# Designing a minibinder for an HxlR-type helix-turn-helix protein

The target is an HTH hxlR-type domain-containing protein from Eubacteriales, possibly represented here by a single domain. Its binding site is mostly helical, with neighboring loops, and mixes aromatic, aliphatic and charged side chains.

Target sequence: MKKEPCYLQDFGYERFETIVGMIGGKWKLRIIYMLAFHEVLRYGELKRLLAPITHKMLTNQLKELEKDGLIIRKEYPQVPPKVEYYLSEMGKGLRPVVKAMYEWIEKYDIE

The starting binder has 69 residues and two helices: EEEEEESEEERRRRRRIRRALRMFRFYFREFDEIAEAGTNSPEDRARAAALVNQAFDAFDEAERLLRSR

Computed backbone of the complex, before any changes:
Amino acid sequence: MKKEPCYLQDFGYERFETIVGMIGGKWKLRIIYMLAFHEVLRYGELKRLLAPITHKMLTNQLKELEKDGLIIRKEYPQVPPKVEYYLSEMGKGLRPVVKAMYEWIEKYDIE
Amino acid sequence: EEEEEESEEERRRRRRIRRALRMFRFYFREFDEIAEAGTNSPEDRARAAALVNQAFDAFDEAERLLRSR
């Protein structure tokens, strides 16, 4: 990804593409909302809640969400290791965004 | 024009899209109500998970129908 200081002339287009990449697709918003309600989930719990997601897909989605700063992965040094996922502050900020999308659809009654 | 070329199947597809979006709204609103209530019973957790999946299943259905034109 090209890193470019936002000088406003590029801000809107590059930021839009970034937002779509950060939350787009079938699974990322589902993961975000599962974590918003359940607060903390382990990998197996997420996999079960999101069936029929594959192991590979869930792993990739979680890695991307973590890389983008929307979720936090916390590993506890115990045997067996415990890994938990939860939303970052930025990830919690996405809830009103999805609500706005829903309200936009309702307002304009897309036919 | 869309009016001139709209078949019964096209009208049915548009109605299915609208229904899917209404279901998305319904399930999402139900989820919001549970989340706003702040309850965390096993029933609420199970219901919330189901609502998330139902909402986004409905959203996915609408997207699929739009792409299939």
């Amino acid at each position: 990804m090209k890193k470019e200081p936002c000088y406003l002339q590029d801000f809107g287009y590059e930021r839009f593409e970034t937002i779509v990449g950060m939350i787009g697709g079938k699974w990322k918003l589902r993961i975000i909302y599962m974590l918003a309600f359940h607060e903390v989930l382990r990998y197996g719990e997420l996999k079960r809640l999101l069936a029929p997601i594959t192991h590979k897909m869930l792993t990739n989605q979680l890695k991307e969400l973590e890389k983008d700063g929307l979720i936090i992965r916390k590993e506890y040094p115990q045997v067996p290791p415990k890994v938990e996922y939860y939303l970052s502050e930025m990830g919690k900020g996405l809830r009103p965004v999805v609500k706005a999308m829903y309200e936009w659809i309702e307002k304009y009654d897309i036919e | 024009e869309e009016e001139e070329e709209e078949s019964e199947e096209e009208r049915r597809r548009r109605r299915r899209i609208r229904r899917a979006l209404r279901m998305f709204r319904f399930y999402f609103r139900e989820f919001d109500e549970i989340a706003e209530a702040g309850t965390n019973s096993p029933e609420d957790r199970a219901r919330a998970a189901a609502l998330v999946n139902q909402a986004f299943d409905a959203f996915d259905e609408a997207e699929r129908l739009l792409r299939s034109r």

All structures and binding effects here are computed, and none has been tested experimentally. Each variant edits the parent sequence, meaning the best binder up to that point.

## 1. What do Arg14Glu in helix 1 and Arg45Lys and Ala48Leu in helix 2 do?

Prediction: The variant is expected to reduce affinity. In the parent, Arg45 lies against target Phe37 and His38, Ala48 meets Phe37, and Arg14 has no stable partner. Leucine may crowd Phe37, but the variant cannot be placed reliably, so the cause is uncertain.

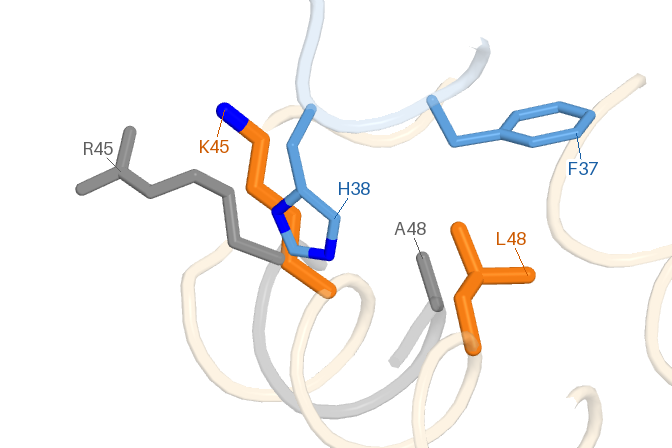
Arg45Lys and Ala48Leu near target Phe37 and His38, with old side chains gray, new ones orange and target residues blue. Each close-up shows one of several predicted models, with close polar atoms joined by dashes; the text follows the consensus of the predictions, so the two can differ.

## 2. How does Arg29Gln in helix 1 fare with Phe56Val in helix 2?

Prediction: The pair is predicted to bind much worse, with no dependable binding pose. Binder Arg29 only grazes target Tyr102, whereas Phe56 rests against target Leu29, Arg30 and Tyr33. Valine may be too small to replace that ring.

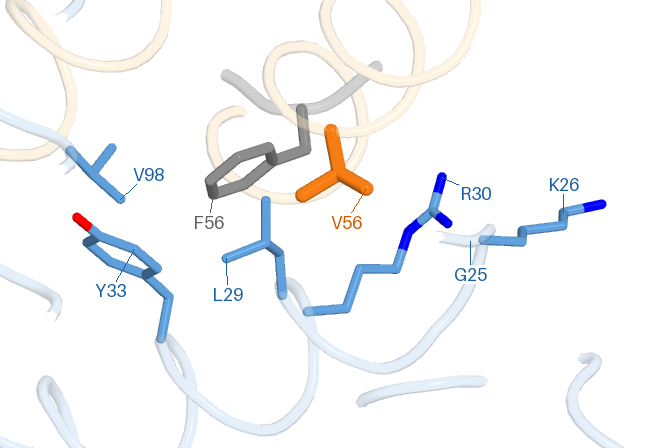
Phe56Val near target Leu29, Arg30 and Tyr33.

## 3. What follows from Arg29Leu in helix 1 and Val52Tyr in helix 2?

Prediction: These edits are expected to reduce affinity sharply. Binder Val52 nestles among target Arg30, Tyr33 and Met34, where tyrosine may not fit. No reliable complex emerges, and losing the charge of binder Arg29 could also matter.

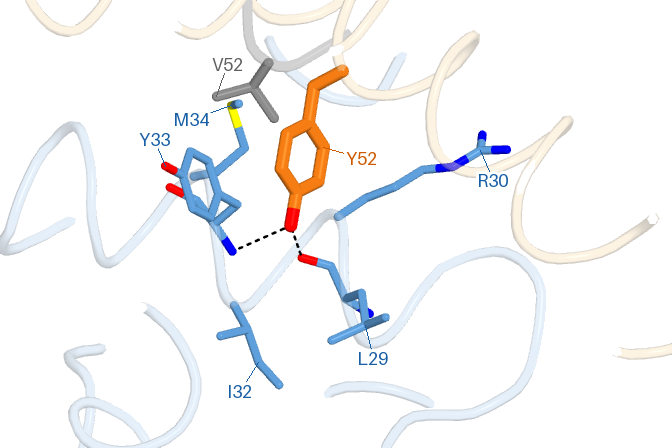
Val52Tyr near target Arg30, Tyr33 and Met34.

## 4. What about Phe31Gln and Phe56Leu, one in each helix?

Prediction: The variant is predicted to bind far worse, and its placement is uncertain. Both replaced rings touch target Tyr33 in the parent, and Phe31 also meets target Phe37. Removing both probably sacrifices too much nonpolar contact.

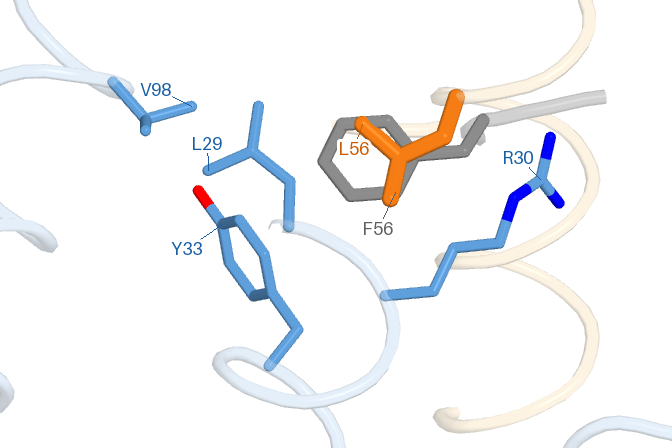
Phe56Leu near target Leu29, Arg30 and Tyr33.

## 5. What does Phe31Trp in helix 1 do?

Prediction: This edit is expected to enhance affinity and is carried forward. Tryptophan keeps phenylalanine's contacts with target Tyr33 and Phe37 and also reaches Ala36 and Arg95. Its larger ring system apparently covers this patch more fully.

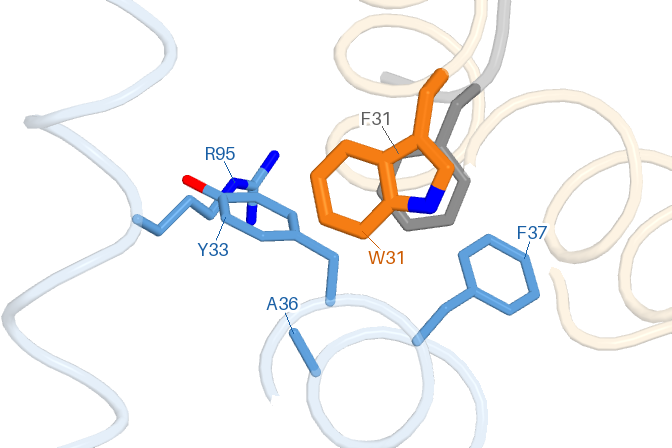
Phe31Trp with target Tyr33, Ala36, Phe37 and Arg95.

## 6. How do Asp44Glu, Phe56Trp and Asp60Tyr affect helix 2?

Prediction: Together they are expected to reduce affinity. Trp56 adds contact with target Val98 but loses the backbone hydrogen bond with target Arg30. Tyr60 leans on target Lys26, giving up a salt bridge to Arg30. Binder position 44 still only brushes target Phe37.

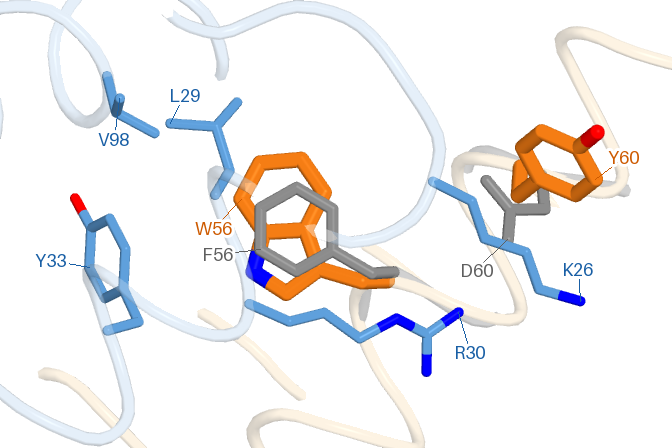
Phe56Trp and Asp60Tyr near target Lys26, Arg30 and Val98.

## 7. What if Phe24Trp and Phe28Trp in helix 1 accompany Asp57Pro in helix 2?

Prediction: The variant is predicted to bind much worse and has no trustworthy pose. Both parent phenylalanines touch target Tyr102, and Asp57 forms a salt bridge with target Arg30. Larger rings may crowd the interface, while proline removes a charge and can distort a helix.

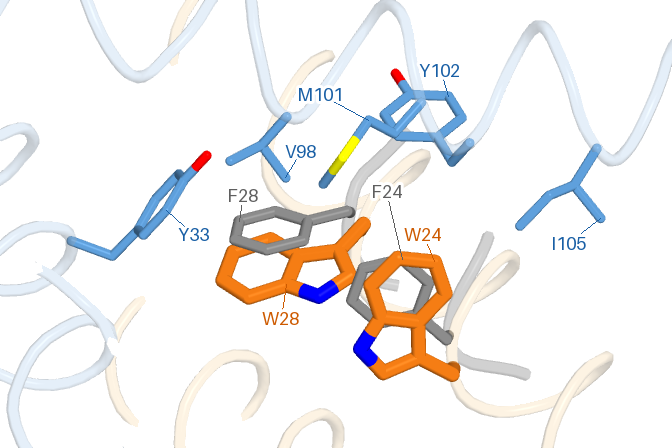
Phe24Trp and Phe28Trp near target Tyr33, Val98 and Tyr102.

## 8. What does Asp60Tyr in helix 2 do alone?

Prediction: It is expected to reduce affinity. Contact with target Lys26 again replaces the salt bridge to target Arg30, and binder Phe56 loses its backbone hydrogen bond with Arg30. This positively charged patch appears to prefer an acidic partner.

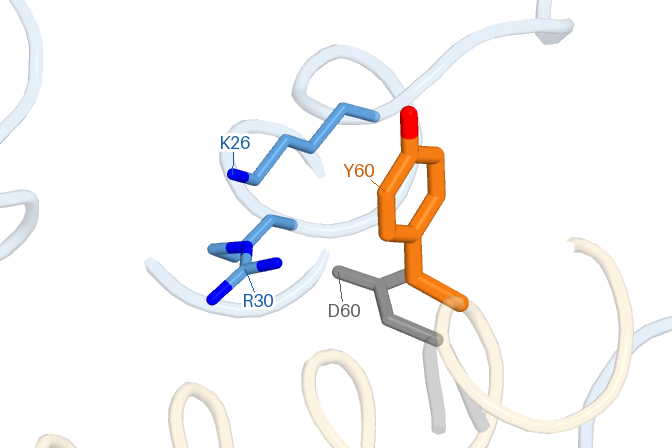
Asp60Tyr with target Lys26 and Arg30.

## 9. How do Arg18Asn and Ala35Gly in helix 1 fare with Phe59Met in helix 2?

Prediction: The combination is predicted to bind worse. Binder position 18 shifts from target Asp109 to Ile110 and Glu111, while position 59 stays without a steady partner. Glycine nearly loses alanine's contact with target Phe37 and may also loosen the helix.

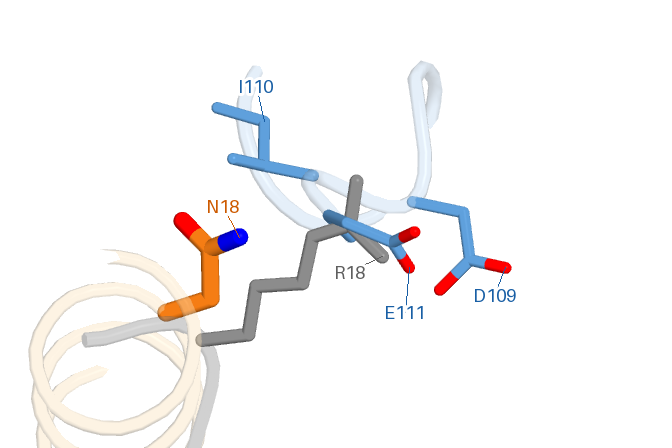
Arg18Asn near target Asp109, Ile110 and Glu111.

## 10. What comes of Arg25Ala and Ala35Phe in helix 1?

Prediction: This variant is predicted to bind better and becomes the parent sequence. Ala25 keeps arginine's contacts with target Tyr102 and Glu106. Phe35 still meets target Phe37 and adds Arg95, whose flat charged group can suit an aromatic neighbor. Neither edit is tested alone.

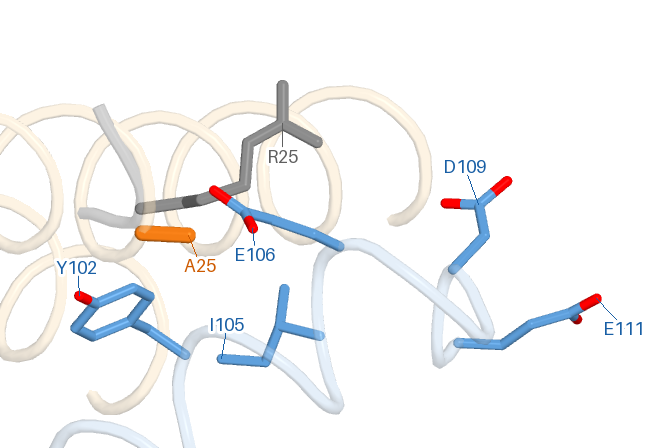
Arg25Ala near target Tyr102, Ile105 and Glu106.

## 11. What do Glu36Asp in helix 1 and Ala49Ser in helix 2 change?

Prediction: The pair is expected to enhance affinity, and both edits stay. The shorter Asp36 preserves the salt bridge to target Arg95. Ser49 remains against target Met34 and adds a hydrogen bond to target His38, a plausible source of the gain.

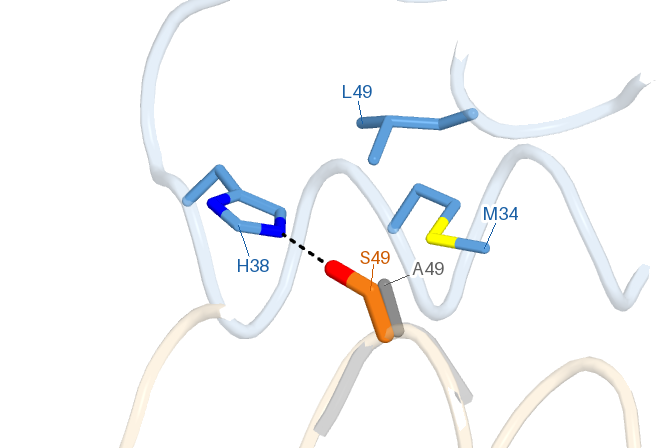
Ala49Ser near target Met34 and His38.

## 12. How does helix 2 respond to Arg45Asn and Asp57Pro?

Prediction: The variant is predicted to bind far worse. Asn45 keeps target Phe37 but no longer reaches His38. Pro57 touches target Arg30 without a salt bridge, and binder Asn53 and Phe56 lose their hydrogen bonds with that arginine, suggesting wider disruption around it.

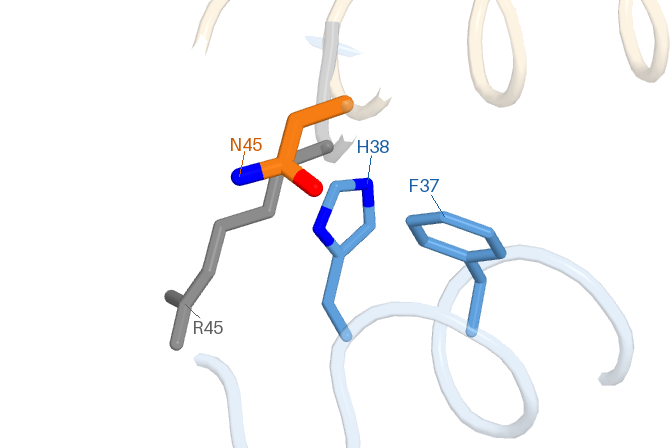
Arg45Asn near target Phe37 and His38.

## 13. What is the effect of Phe35His in helix 1 with Phe56Ser in helix 2?

Prediction: These edits are expected to reduce affinity greatly. His35 retains target Phe37 and Arg95 and adds a hydrogen bond to the latter. Ser56 loses target Leu29 and the backbone hydrogen bond with Arg30, while binder Arg18 leaves target Asp109. The losses seem to outweigh the new bond.

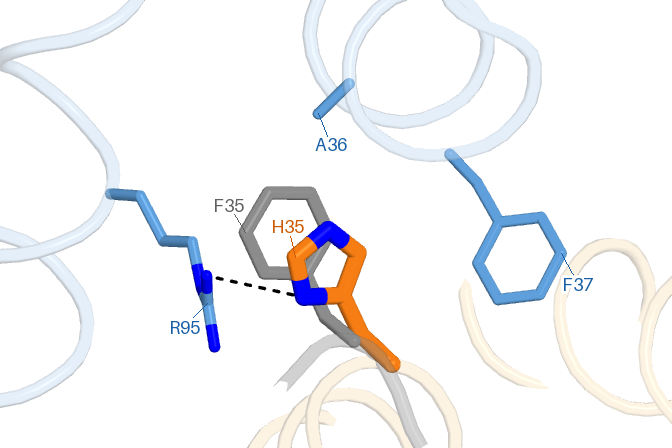
Phe35His near target Phe37 and Arg95.

## 14. What about Ala25Leu in helix 1 and Arg45Gln in helix 2?

Prediction: The pair is predicted to bind worse. Leu25 keeps target Tyr102 and Glu106 but loses Ile105, and binder Asp32 parts from Tyr102. Gln45 retains target Phe37 and His38. The bulkier leucine may hold helix 1 away from the surface.

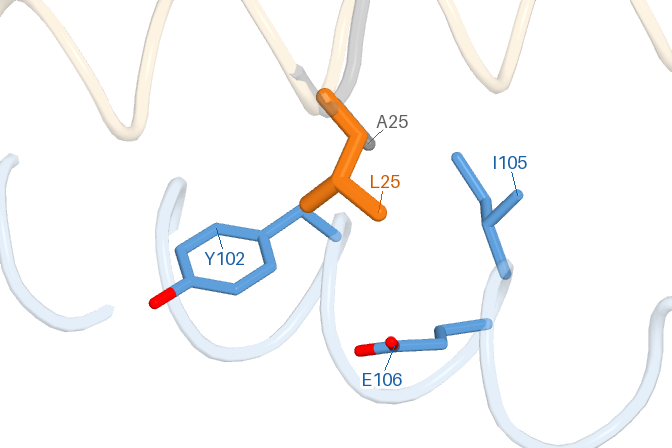
Ala25Leu near target Tyr102, Ile105 and Glu106.

## 15. How does Glu2Pro in the N-terminal loop fare with Phe28Ile and Ile34Leu in helix 1?

Prediction: The trio is expected to enhance affinity and is kept. Ile28 holds target Tyr33 and Tyr102 but drops Val98, Leu34 stays on target Phe37, and position 2 still has no stable contact. Elsewhere, binder Phe56 gains target Tyr33 and Asp60 forms a salt bridge with target Lys26, though binder Arg18 loses target Asp109. The binder may be settling into a better fit.

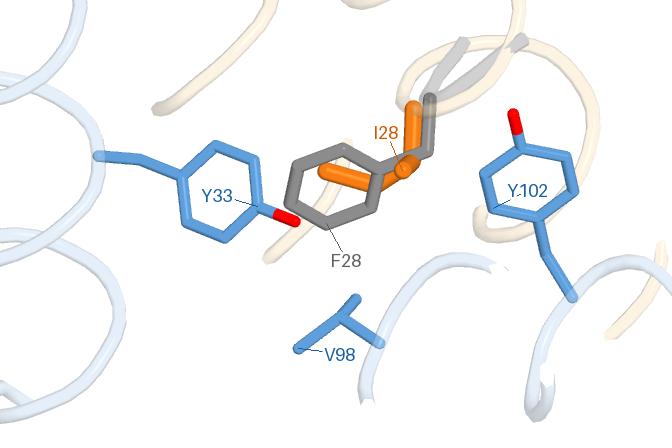
Phe28Ile near target Tyr33, Val98 and Tyr102.

## 16. What do Leu21Val and Leu34Tyr do in helix 1?

Prediction: The variant is predicted to bind worse. The edited positions keep their respective partners, target Ile105 and Phe37, and binder Phe35 gains target Ala36. These contacts do not explain the decline.

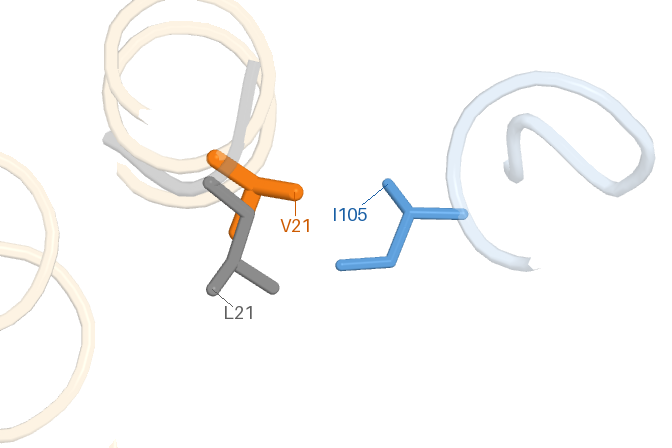
Leu21Val beside target Ile105.

## The resulting design

Variant 15 is the best overall and is predicted to bind far better than the start, with a confidently modeled interface. It carries Glu2Pro, Arg25Ala, Phe28Ile, Phe31Trp, Ile34Leu, Ala35Phe, Glu36Asp and Ala49Ser.

Final sequence: EPEEEESEEERRRRRRIRRALRMFAFYIREWDELFDAGTNSPEDRARASALVNQAFDAFDEAERLLRSR

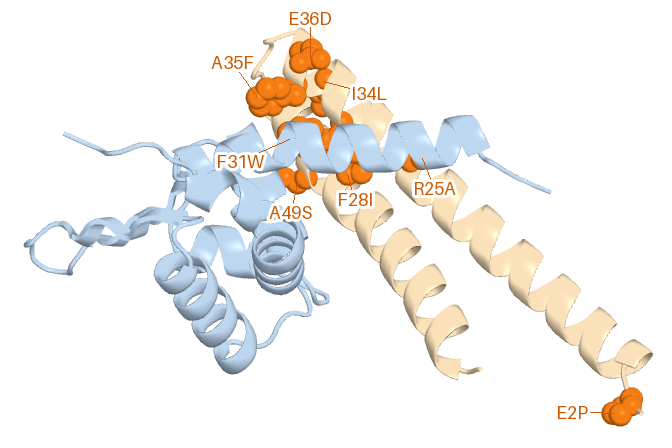
The final complex, with the target pale blue, the binder pale orange and side chains that differ from the start as orange spheres.

## What does this target want from a binder?

The predictions favor broad nonpolar coverage of target Tyr33 and Phe37. Binder Trp31 has the clearest support, with Ile28, Leu34, Phe35, Val52 and Phe56 around it. Leu21 and a small Ala25 suit the surface near target Ile105.

They also favor acids opposite the target's basic residues: binder Asp57 and Asp60 at Arg30, Asp60 also at Lys26, and Asp32 and Asp36 at Arg95. Binder Arg45 and Ser49 provide hydrogen bonds to target His38.

The models argue against trading binder Asp60 for tyrosine. They also discourage replacing Phe56 or Arg45, enlarging Val52 and putting proline at position 57, although those edits appear only in combinations.